The binder covers a mostly helical, two-sided surface on the target, the STIP1 homolog from Pooideae, a member of a co-chaperone family known for linking Hsp70 and Hsp90. One side is a greasy patch rich in methionine, leucine and valine. The other has a phenylalanine and a leucine set among lysines, with an arginine nearby and a few acidic residues in the loops. The binder is a 63-residue minibinder whose two helices both lie against this surface. All structures and outcomes here are computed, so every statement about binding is a prediction, not a measurement.

Target sequence: TPLIAAIDAASRNCMVLLIEAGADRMGALTYAMENIHSEELVSSDFVNYIMEDVPANRFVPDEDEPESKRKVKAEGFKKLADCSFKQEDYLSAAKSYTVAIRFDPNNATLYSNRSLCRLRMGEGDKALLDANKCRKLRPDWPKACYRQGAALMLLKDYKGAREHFSDGLKLDPANTEMEDALRKAHDAMKDVSQPQGRATVRVLQGGVLDLVSSRVFIELFTF

Starting binder sequence: MTREEKIIKTYQKISRNIEELVLIFKQLPYMKKNDPKAYKELKKLFNSIKKEALENIKEFASL

Here is the predicted structure of the unmutated complex.
């Protein structure tokens, strides 16, 4: 059919014109799902065209699946995210952790892992939100404190970072990585507040810090 | 549930199913080469979600 030919050619303009002319939209969506052979065919824009202007902004609470089935899906998407993370594809990893969280929203590990992805992408604000959620779910987990501190280091809130690293040390006093992180936060404050005559040193330190992937930040993110 | 609510809910389910399938599909070639055990598990998950999507599309068409 003409609509199927347009789908096979991944021609969005032809798809839109044929759908506006009354082509079988649900048959086209079924065809696309059975023959997933291009990312463009399964994009959200394609779904919107096929399904008409169903009001996407209207809130209807999602019907939840049985808990056991949701757990299986959460584990599957966590595994997928872990795979993307190993490939250093932090954007795809974060997207897959987001799907896993949707199925298992009280799993602190998922928020910790997504926070790390966001740290690696330089998204300090989002990483902090995830770290805070992680800490709320497991208040006595040193890694949650570490994620909070690491996010604040990226945001250059060194005072806040020290407070969270100190909290982590109270929970796990023998944690050498937390001690190192606390020291680095203190050193970063010291460099920023150095007297006028040390501006050249600050600029060199700032240049390393501007890379986000500086040795200090890299060591923090490997915890 | 009203007909409008069923339409919106089913649309949202289909949209989420497609997002989920795209995420898995992108990683299947890598997993096949590098972790065949995980590949089999993810392939099962992919086929399960695809079946759900087709059922949701049928339901939407009946509304």
């Amino acid at each position: 059919t003409p609509l199927i030919a347009a789908i096979d050619a991944a021609s969005r303009n032809c798809m839109v014109l044929l759908i506006e002319a009354g082509a079988d939209r649900m048959g086209a969506l079924t065809y696309a799902m059975e023959n997933i052979h291009s990312e463009e065919l399964v994009s959200s824009d394609f779904v919107n065209y096929i399904m008409e202007d169903v009001p996407a902004n209207r809130f209807v609470p999602d019907e939840d699946e049985p808990e056991s089935k949701r757990k299986v899906k959460a584990e599957g998407f966590k595994k997928l995210a872990d795979c993307s993370f190993k490939q250093e594809d932090y954007l795809s990893a974060a997207k897959s952790y987001t799907v896993a969280i949707r199925f298992d929203p009280n799993n602190a590990t998922l928020y910790s892992n997504r926070s790390l992805c966001r740290l690696r992408m330089g998204e300090g604000d989002k990483a902090l939100l995830d770290a805070n959620k992680c800490r709320k779910l497991r208040p006595d987990w040193p890694k949650a404190c570490y994620r909070q501190g690491a996010a604040l280091m990226l945001l250059k809130d060194y005072k806040g970072a020290r407070e969270h690293f100190s909290d982590g040390l109270k929970l796990d006093p023998a944690n050498t990585e937390m001690e190192d992180a606390l020291r680095k936060a203190h050193d970063a404050m010291k460099d920023v507040s150095q007297p006028q005559g040390r501006a050249t040193v600050r600029v060199l330190q700032g240049g390393v810090l501007d890379l986000v992937s500086s040795r200090v930040f890299i060591e923090l993110f490997t915890f | 549930m009203t007909r409008e609510e069923k339409i919106i809910k089913t649309y949202q389910k289909i949209s989420r199913n497609i997002e989920e399938l795209v995420l898995i599909f992108k990683q299947l070639p890598y997993m096949k080469k590098n972790d065949p055990k995980a590949y089999k598990e993810l392939k099962k998950l992919f086929n399960s979600i695809k079946k759900e999507a087709l059922e949701n599309i049928k339901e939407f068409a009946s509304l």

In the starting model, binder helix 1 sets Y11, I14 and I18 against target M51, V54, M33 and V47, while I24 and Q27 reach target F77 and L80. Binder E19 forms a salt bridge with target R102. From helix 2, L42 and L45 press on target G76, F77 and L80, E41 pairs with target K79, E52 pairs with target K69 and K73, and I57 and F60 cover target M26. This starting binder is the first reference. Each design below is compared with the reference of the moment, which changes only where stated.

Design 1: I8V and R16K

Both mutations are in helix 1. I8 has no steady contact with the target. R16 packs on target R102, although the two carry the same charge.

The modelled interaction gets weaker, and the reference stays as it is. V8 now packs on target V60, and K16 gains a salt bridge with target D62 while still lying close to R102. Lysine keeps the positive charge, so the likely repulsion with R102 remains, but that was already present before. The contacts do not explain the drop.

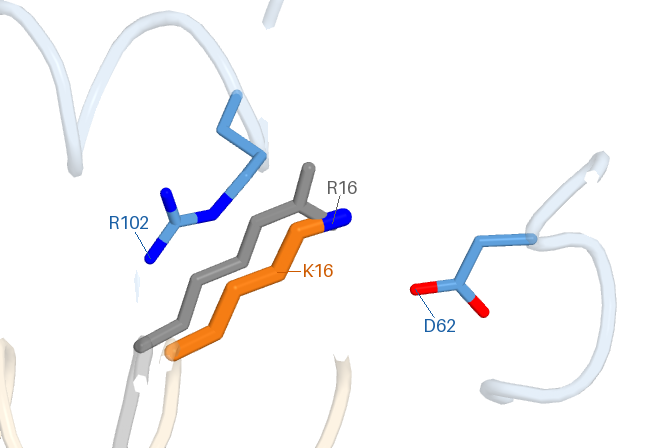
The R16K mutation, with the old side chain in gray, the new one in orange and target residues D62 and R102 in blue. The close-ups each come from a single predicted structure, whose polar contacts are dashed; only those that persist from model to model count as bonds in the text.

Design 2: F25A and F46Y

F25, in helix 1, only grazes target I36. F46, in helix 2, packs on the same isoleucine. One mutation removes a large aromatic ring, and the other adds a hydroxyl to one.

This pair is predicted to boost binding, and both mutations carry forward into a new reference. A25 packs on I36, while Y46 makes only light contact with target M33 and I36. Elsewhere, the side chain of binder Q12 gains hydrogen bonds to the backbone of target R58 and V60, and binder K26 gains a salt bridge with target D89. Binder L21 loses its packing on M33. The gain may come from these new polar contacts rather than from the mutated side chains, and the two mutations cannot be separated.

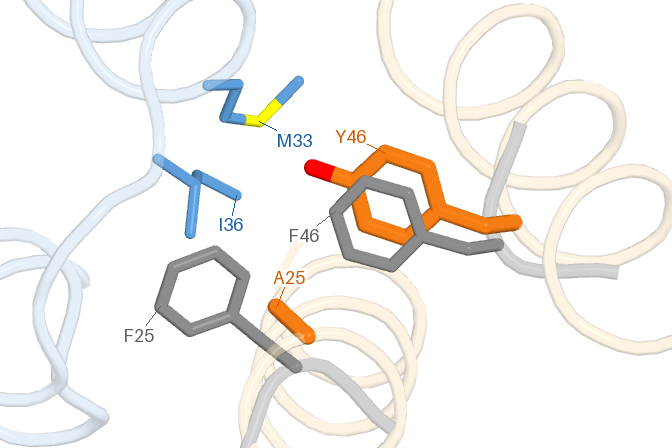
F25A and F46Y beside target residues M33 and I36.

Design 3: E5K, I14L, I24A and E52M

In helix 1, E5 lightly touches target V60, I14 packs on target M51, and I24 packs on target F77 and L80. In helix 2, E52 forms a salt bridge with target K73 but also sits near the like-charged E65.

The four together are expected to hurt badly, so none is kept. L14 still packs on M51, and K5 has no steady contact. A24 only brushes L80, and M52 only brushes K73. A likely reason is the combined loss of greasy surface at position 24 and of negative charge at position 52, though the design does not show which matters more.

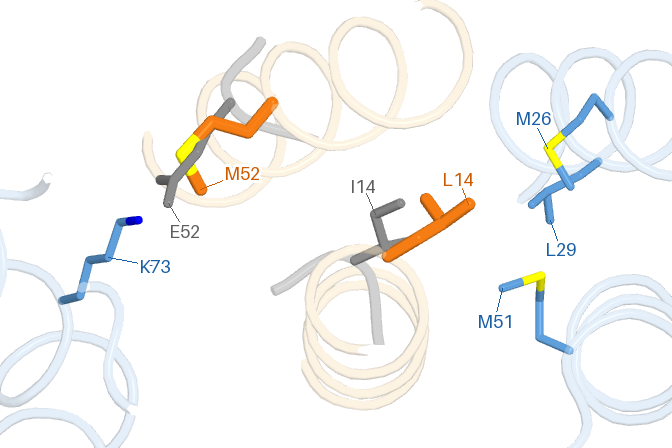
I14L and E52M, with target residues M26, L29, M51 and K73.

Design 4: Y11L, R16N, V22S and A38D

Three of these mutations are in helix 1. Y11 packs on target M51 and V54. R16 pairs with target D62 while lying against the like-charged R102. V22 grazes target V42. In helix 2, A38 has only a light contact with target K79.

The modelled interaction gets stronger, and all four mutations join the reference. L11 touches M51 and V54 only lightly, N16 packs on target F59, and S22 stays in light contact with V42 and S43. D38 forms a salt bridge with K79. There are losses too: I8 no longer packs on target R58, and Q12 gives up both of its backbone hydrogen bonds. Charge offers a plausible reason, since an acid now faces a lysine and a positive charge has left the neighborhood of R102. The share of each mutation is unknown.

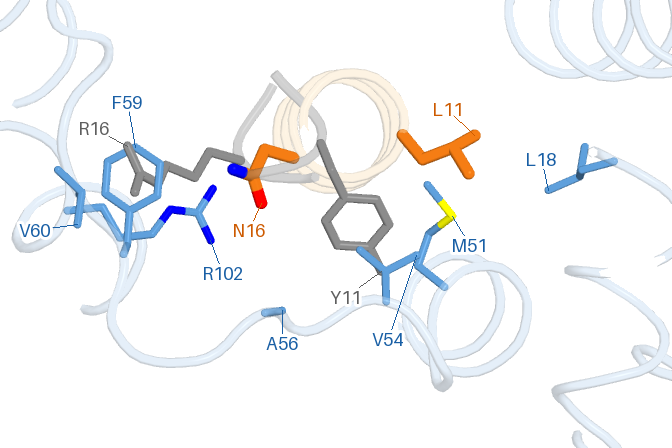
Y11L and R16N, with target residues L18, M51, V54, A56, F59, V60 and R102.

Design 5: I8Y and L42E

I8, in helix 1, has no steady target contact in the reference. L42, in helix 2, packs on target G76 and L80.

Binding is predicted to diminish sharply, and the reference is unchanged. Y8 finds only a light contact with target P55. E42 still packs on G76 but loses L80, and I18 loses its packing on target M33. A charged side chain is probably a poor replacement for leucine against L80, although I8Y changes at the same time.

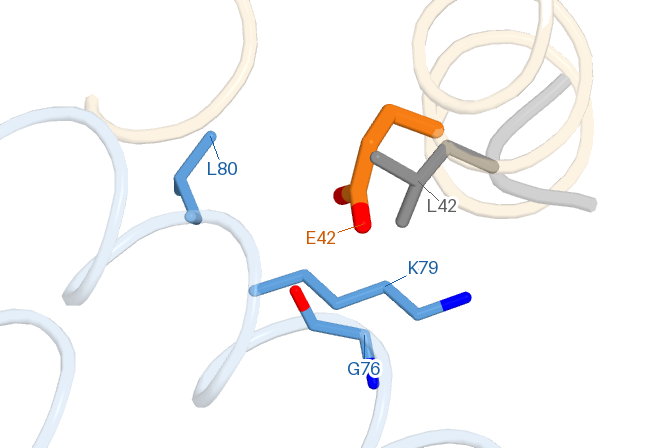
L42E, with target residues G76, K79 and L80.

Design 6: L11F, I18L, E19D and E52L

In helix 1, L11 lightly touches target M51 and V54, I18 packs on target M33 and V47, and E19 holds a salt bridge with target R102. In helix 2, E52 pairs with target K73.

This set is expected to hurt badly, and the reference stands. F11 packs on target M26 and M51, and L18 moves its contacts to target L29 and M51, so greasy contact is not lacking. The ionic contacts are what disappear: D19 only brushes target N48, and L52 only brushes K73. Losing two salt bridges is a reasonable explanation, but not a proven one.

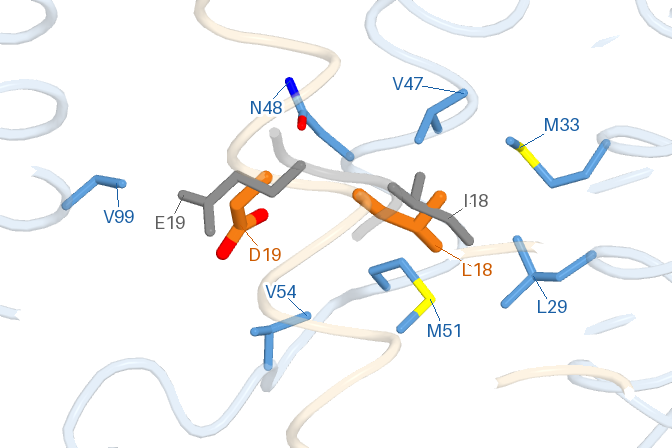
I18L and E19D, with target residues L29, M33, V47, N48, M51, V54 and V99.

Design 7: L21F, L23V, P29F and E41R

L21 grazes target M33, L23 packs on target K95, and P29 has no steady target contact. All three are in helix 1. E41, in helix 2, packs on target K79 and forms a salt bridge with it.

The modelled interaction becomes far weaker, and none of the mutations is retained. The model does not settle on a reliable placement for this binder, so its new contacts cannot be read. E41R does put a positive charge where an acid had faced a lysine, which would be expected to repel, but the collapse cannot be pinned on it alone.

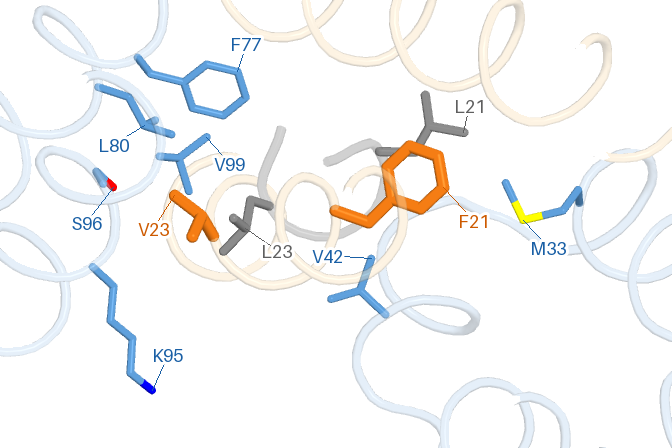
L21F and L23V, with target residues M33, V42, F77, L80, K95, S96 and V99.

Design 8: S15A and K26G

Both positions are in helix 1. S15 lightly touches target M51. K26 forms a salt bridge with target D89 and a hydrogen bond with target S92.

Predicted binding is about the same, and the reference is kept. A15 packs on target V54, while G26 has no steady contact. I18 also loses its packing on M33. The new greasy contact may offset the lost polar ones, or K26 may contribute little in the model.

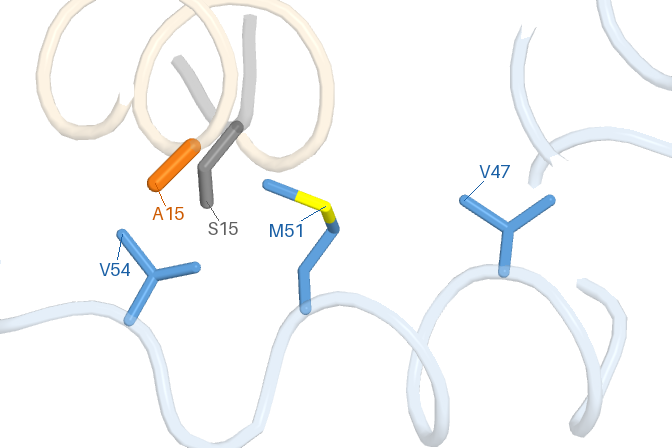
S15A, with target residues V47, M51 and V54.

Design 9: N16K and I24K

N16 packs on target F59, and I24 packs on target F77 and L80. Both are in helix 1, and both become lysine.

The pair is predicted to diminish binding severely, leaving the reference in place. With no dependable placement for the binder, there are no new contacts to interpret. A charged lysine is likely a poor fit for the greasy spot under I24, and K16 returns a positive charge to the region near target R102. Either could contribute.

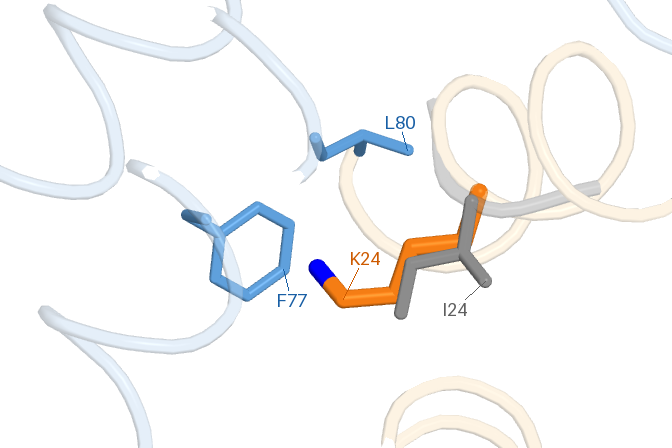
I24K laid onto the earlier design's pose, with target residues F77 and L80.

Design 10: I14R, I18T, E41L and L54Y

In helix 1, I14 grazes target M26 and L29, and I18 packs on target M33 and V47. In helix 2, E41 pairs with and packs on target K79, while L54 packs on target M33.

The modelled interaction gets weaker, and the reference remains. The whole binder shifts on the surface. R14 lightly touches target V42 and V47, T18 only brushes target N48, L41 keeps its packing on K79 without the salt bridge, and Y54 has no steady contact. Some packing appears elsewhere, from L11 to target L29 and from F60 to M33. Placing more polar side chains at positions 14 and 18, against a greasy patch, is a likely cost.

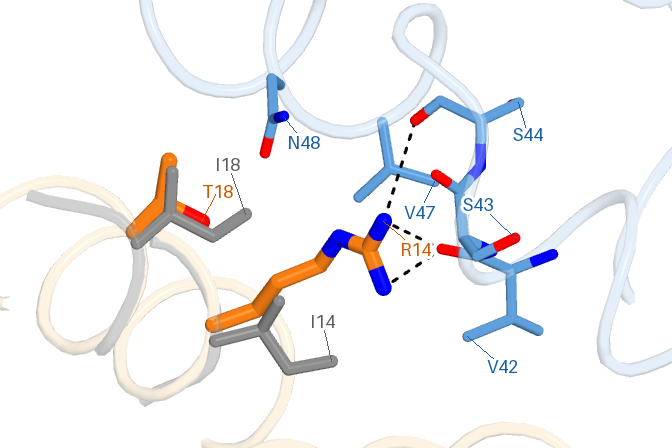
I14R and I18T, with the old binder laid onto the new pose and target residues V42, S43, S44, V47 and N48.

Design 11: S15A and E59K

S15, in helix 1, lightly touches target M51. E59, in helix 2, has no steady contact with the target.

Little change is expected, and the reference stays. A15 packs on target V54, and K59 makes no steady contact. The side chain of K50 gains a hydrogen bond to the backbone of target M33. The small swap at position 15 appears tolerated, and position 59 seems to lie outside the contact area.

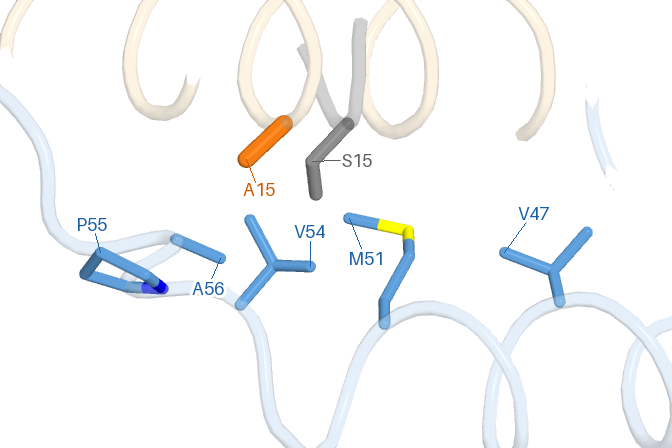
S15A, with target residues V47, M51, V54, P55 and A56.

Design 12: K13N, E41Y, I57G and F60I

K13, in helix 1, lightly touches target D62. In helix 2, E41 pairs with and packs on target K79, I57 packs on target M26, L29 and M33, and F60 packs on M26.

The combined effect is predicted to be close to neutral, so the reference does not change. N13 has no steady contact, and G57 only brushes M33. Y41 packs on target V72, E75, G76 and K79, and its side chain hydrogen-bonds to the backbone of V72. I60 still packs on M26. The broad contact made by the tyrosine may compensate for the greasy surface lost at position 57.

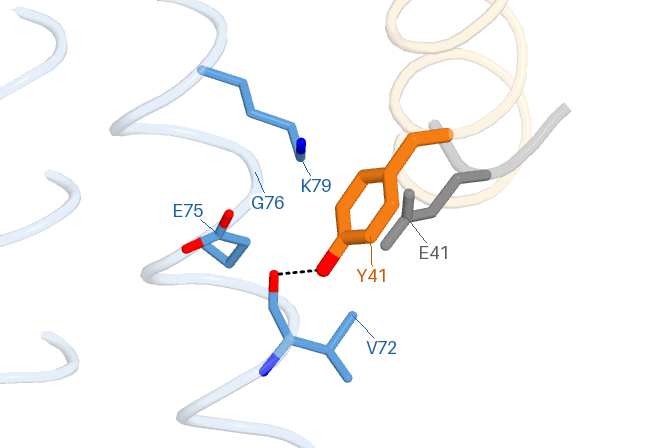
E41Y, with target residues V72, E75, G76 and K79.

Design 13: L42T and A53L

Both mutations are in helix 2. L42 packs on target G76 and L80, and A53 grazes target M33.

Binding is predicted to hold roughly level, and the reference is retained. T42 keeps only a light touch on L80, whereas L53 packs on M33. M31 adds packing on L80, while I18 loses M33. Greasy contact gained in one place may balance what is lost in another.

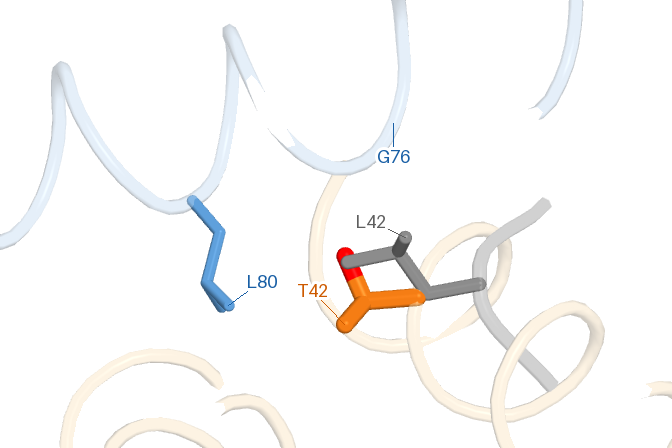
L42T, with target residues G76 and L80.

Design 14: K13R and L21A

Both positions are in helix 1. K13 lightly touches target D62, and L21 lightly touches target M33.

No real change is predicted, and the reference carries on. R13 forms salt bridges with target D62 and D64, while A21 only brushes target I36. L11, Y46 and K50 also pick up packing, on target V54, H37 and I36 respectively. Why these additions bring no predicted gain is not clear from the contacts.

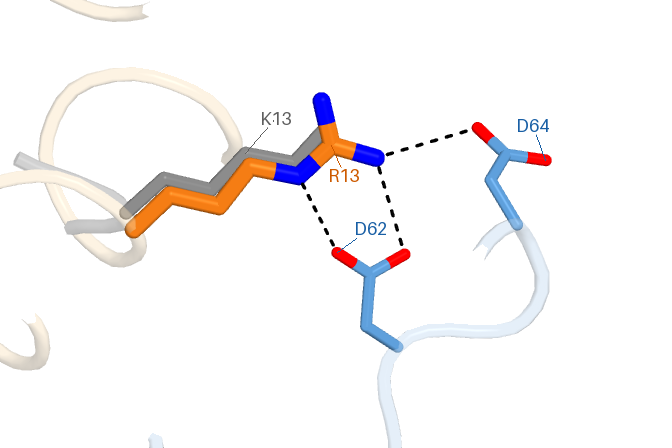
K13R, with target residues D62 and D64.

Design 15: P29D, L42D, L45F and I57V

P29, in helix 1, has no steady target contact. In helix 2, L42 packs on target G76 and L80, L45 on target K73, G76 and F77, and I57 on target M26, L29 and M33.

The modelled interaction gets much weaker, and the reference is unchanged. D29 grazes target E39, D42 barely reaches L80, F45 keeps G76 and F77 but loses K73, and V57 keeps only M26. Binder I24 loses L80, Y30 loses target C83, and D38 loses its salt bridge with K79. A charge at position 42, beside greasy L80, is a plausible contributor among four changes.

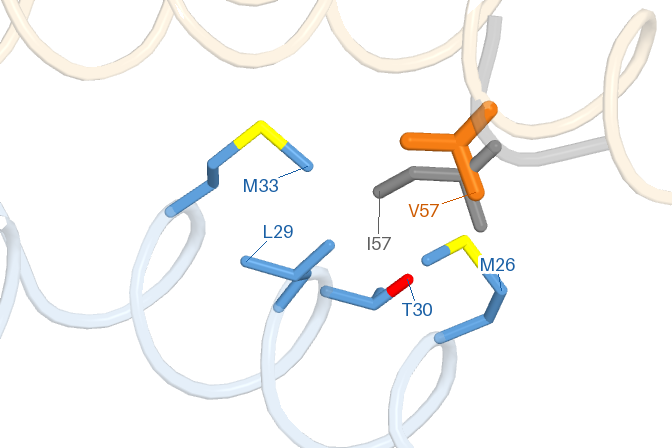
I57V, with target residues M26, L29, T30 and M33.

Design 16: A25N, L42Y, L45Y and F60E

A25, in helix 1, has no steady contact in the reference. In helix 2, L42 packs on target G76 and L80, L45 on target K73, G76 and F77, and F60 on target M26.

These mutations are expected to hurt, and the reference stays put. N25 packs on target E39, and its side chain hydrogen-bonds to that residue's backbone. Y42 keeps G76 and L80 and adds a hydrogen bond to the backbone of G76. Y45 holds only F77, and E60 merely brushes M26. M31 and I49 also lose packing, on C83 and F77. Lost greasy contact, including that under the charged E60, may outweigh the new hydrogen bonds.

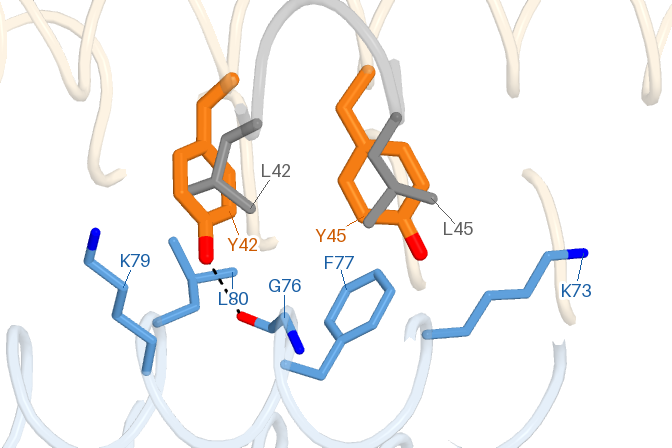
L42Y and L45Y, with target residues K73, G76, F77, K79 and L80.

Design 17: E41D and L54F

Both mutations are in helix 2. E41 packs on target K79 and forms a salt bridge with it, and L54 packs on target M33.

Predicted binding stays about level, and the reference is not replaced. D41 preserves the salt bridge but not the packing, while F54 packs on target T30, M33 and E34. Keeping the acid opposite K79 and a greasy side chain near M33 is consistent with so small an effect.

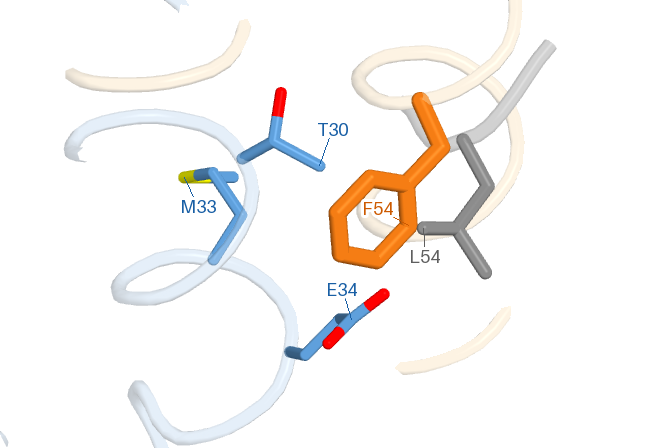
L54F, with target residues T30, M33 and E34.

The best design

The strongest prediction belongs to the reference set by design 4, which carries F25A, F46Y, Y11L, R16N, V22S and A38D. It is predicted to bind far better than the starting binder.

Final binder sequence: MTREEKIIKTLQKISNNIEELSLIAKQLPYMKKNDPKDYKELKKLYNSIKKEALENIKEFASL

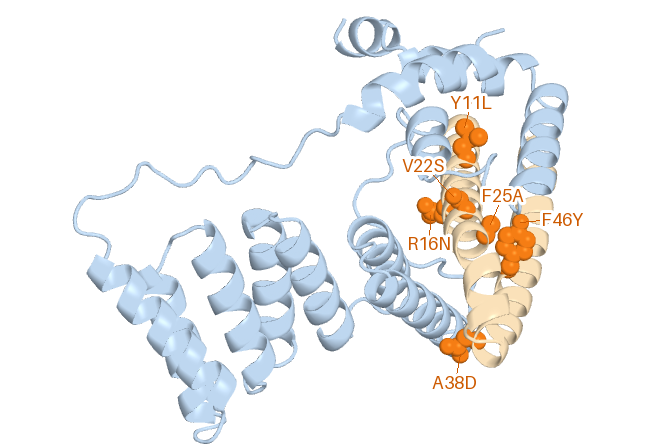
The whole final complex, with the target in pale blue, the binder in pale orange and the side chains that differ from the start as orange spheres.

What this target wants from a binder

The predictions favor a greasy core with acids placed opposite the target's basic residues. At position 24, isoleucine covers target F77 and L80, and both designs that replace it, with alanine or lysine, fall far behind. Position 42, also next to L80, seems to need an uncharged side chain: designs with glutamate or aspartate there do very poorly, while one with threonine holds level. Leucine at position 45 and isoleucine at position 18 are the safer choices, since every design that changes them is weaker, though always alongside other mutations.

At the M26 and M33 end, greasy side chains suit positions 54, 57 and 60. Phenylalanine at 54 and isoleucine at 60 appear in designs that hold level, while glutamate at 60 appears in a weaker one. Position 57 is less clear, because even glycine is tolerated in one combination.

Acids appear useful at position 19 facing R102, at 38 and 41 facing K79, and at 52 facing K73. Both designs that make position 52 greasy are far weaker. Position 41 is more forgiving, as aspartate and tyrosine both hold level, but arginine there would set like charges together. Near R102, the predictions lean toward a neutral side chain at position 16, since both designs with lysine there lose ground.

Positions 13, 15 and 59 leave room for change. The main things to avoid are charges pressed against F77 and L80, and mutations that give up the acids facing the target's lysines and arginine. Most of these mutations were made in groups, so these preferences are inferences from modelled complexes, not settled rules.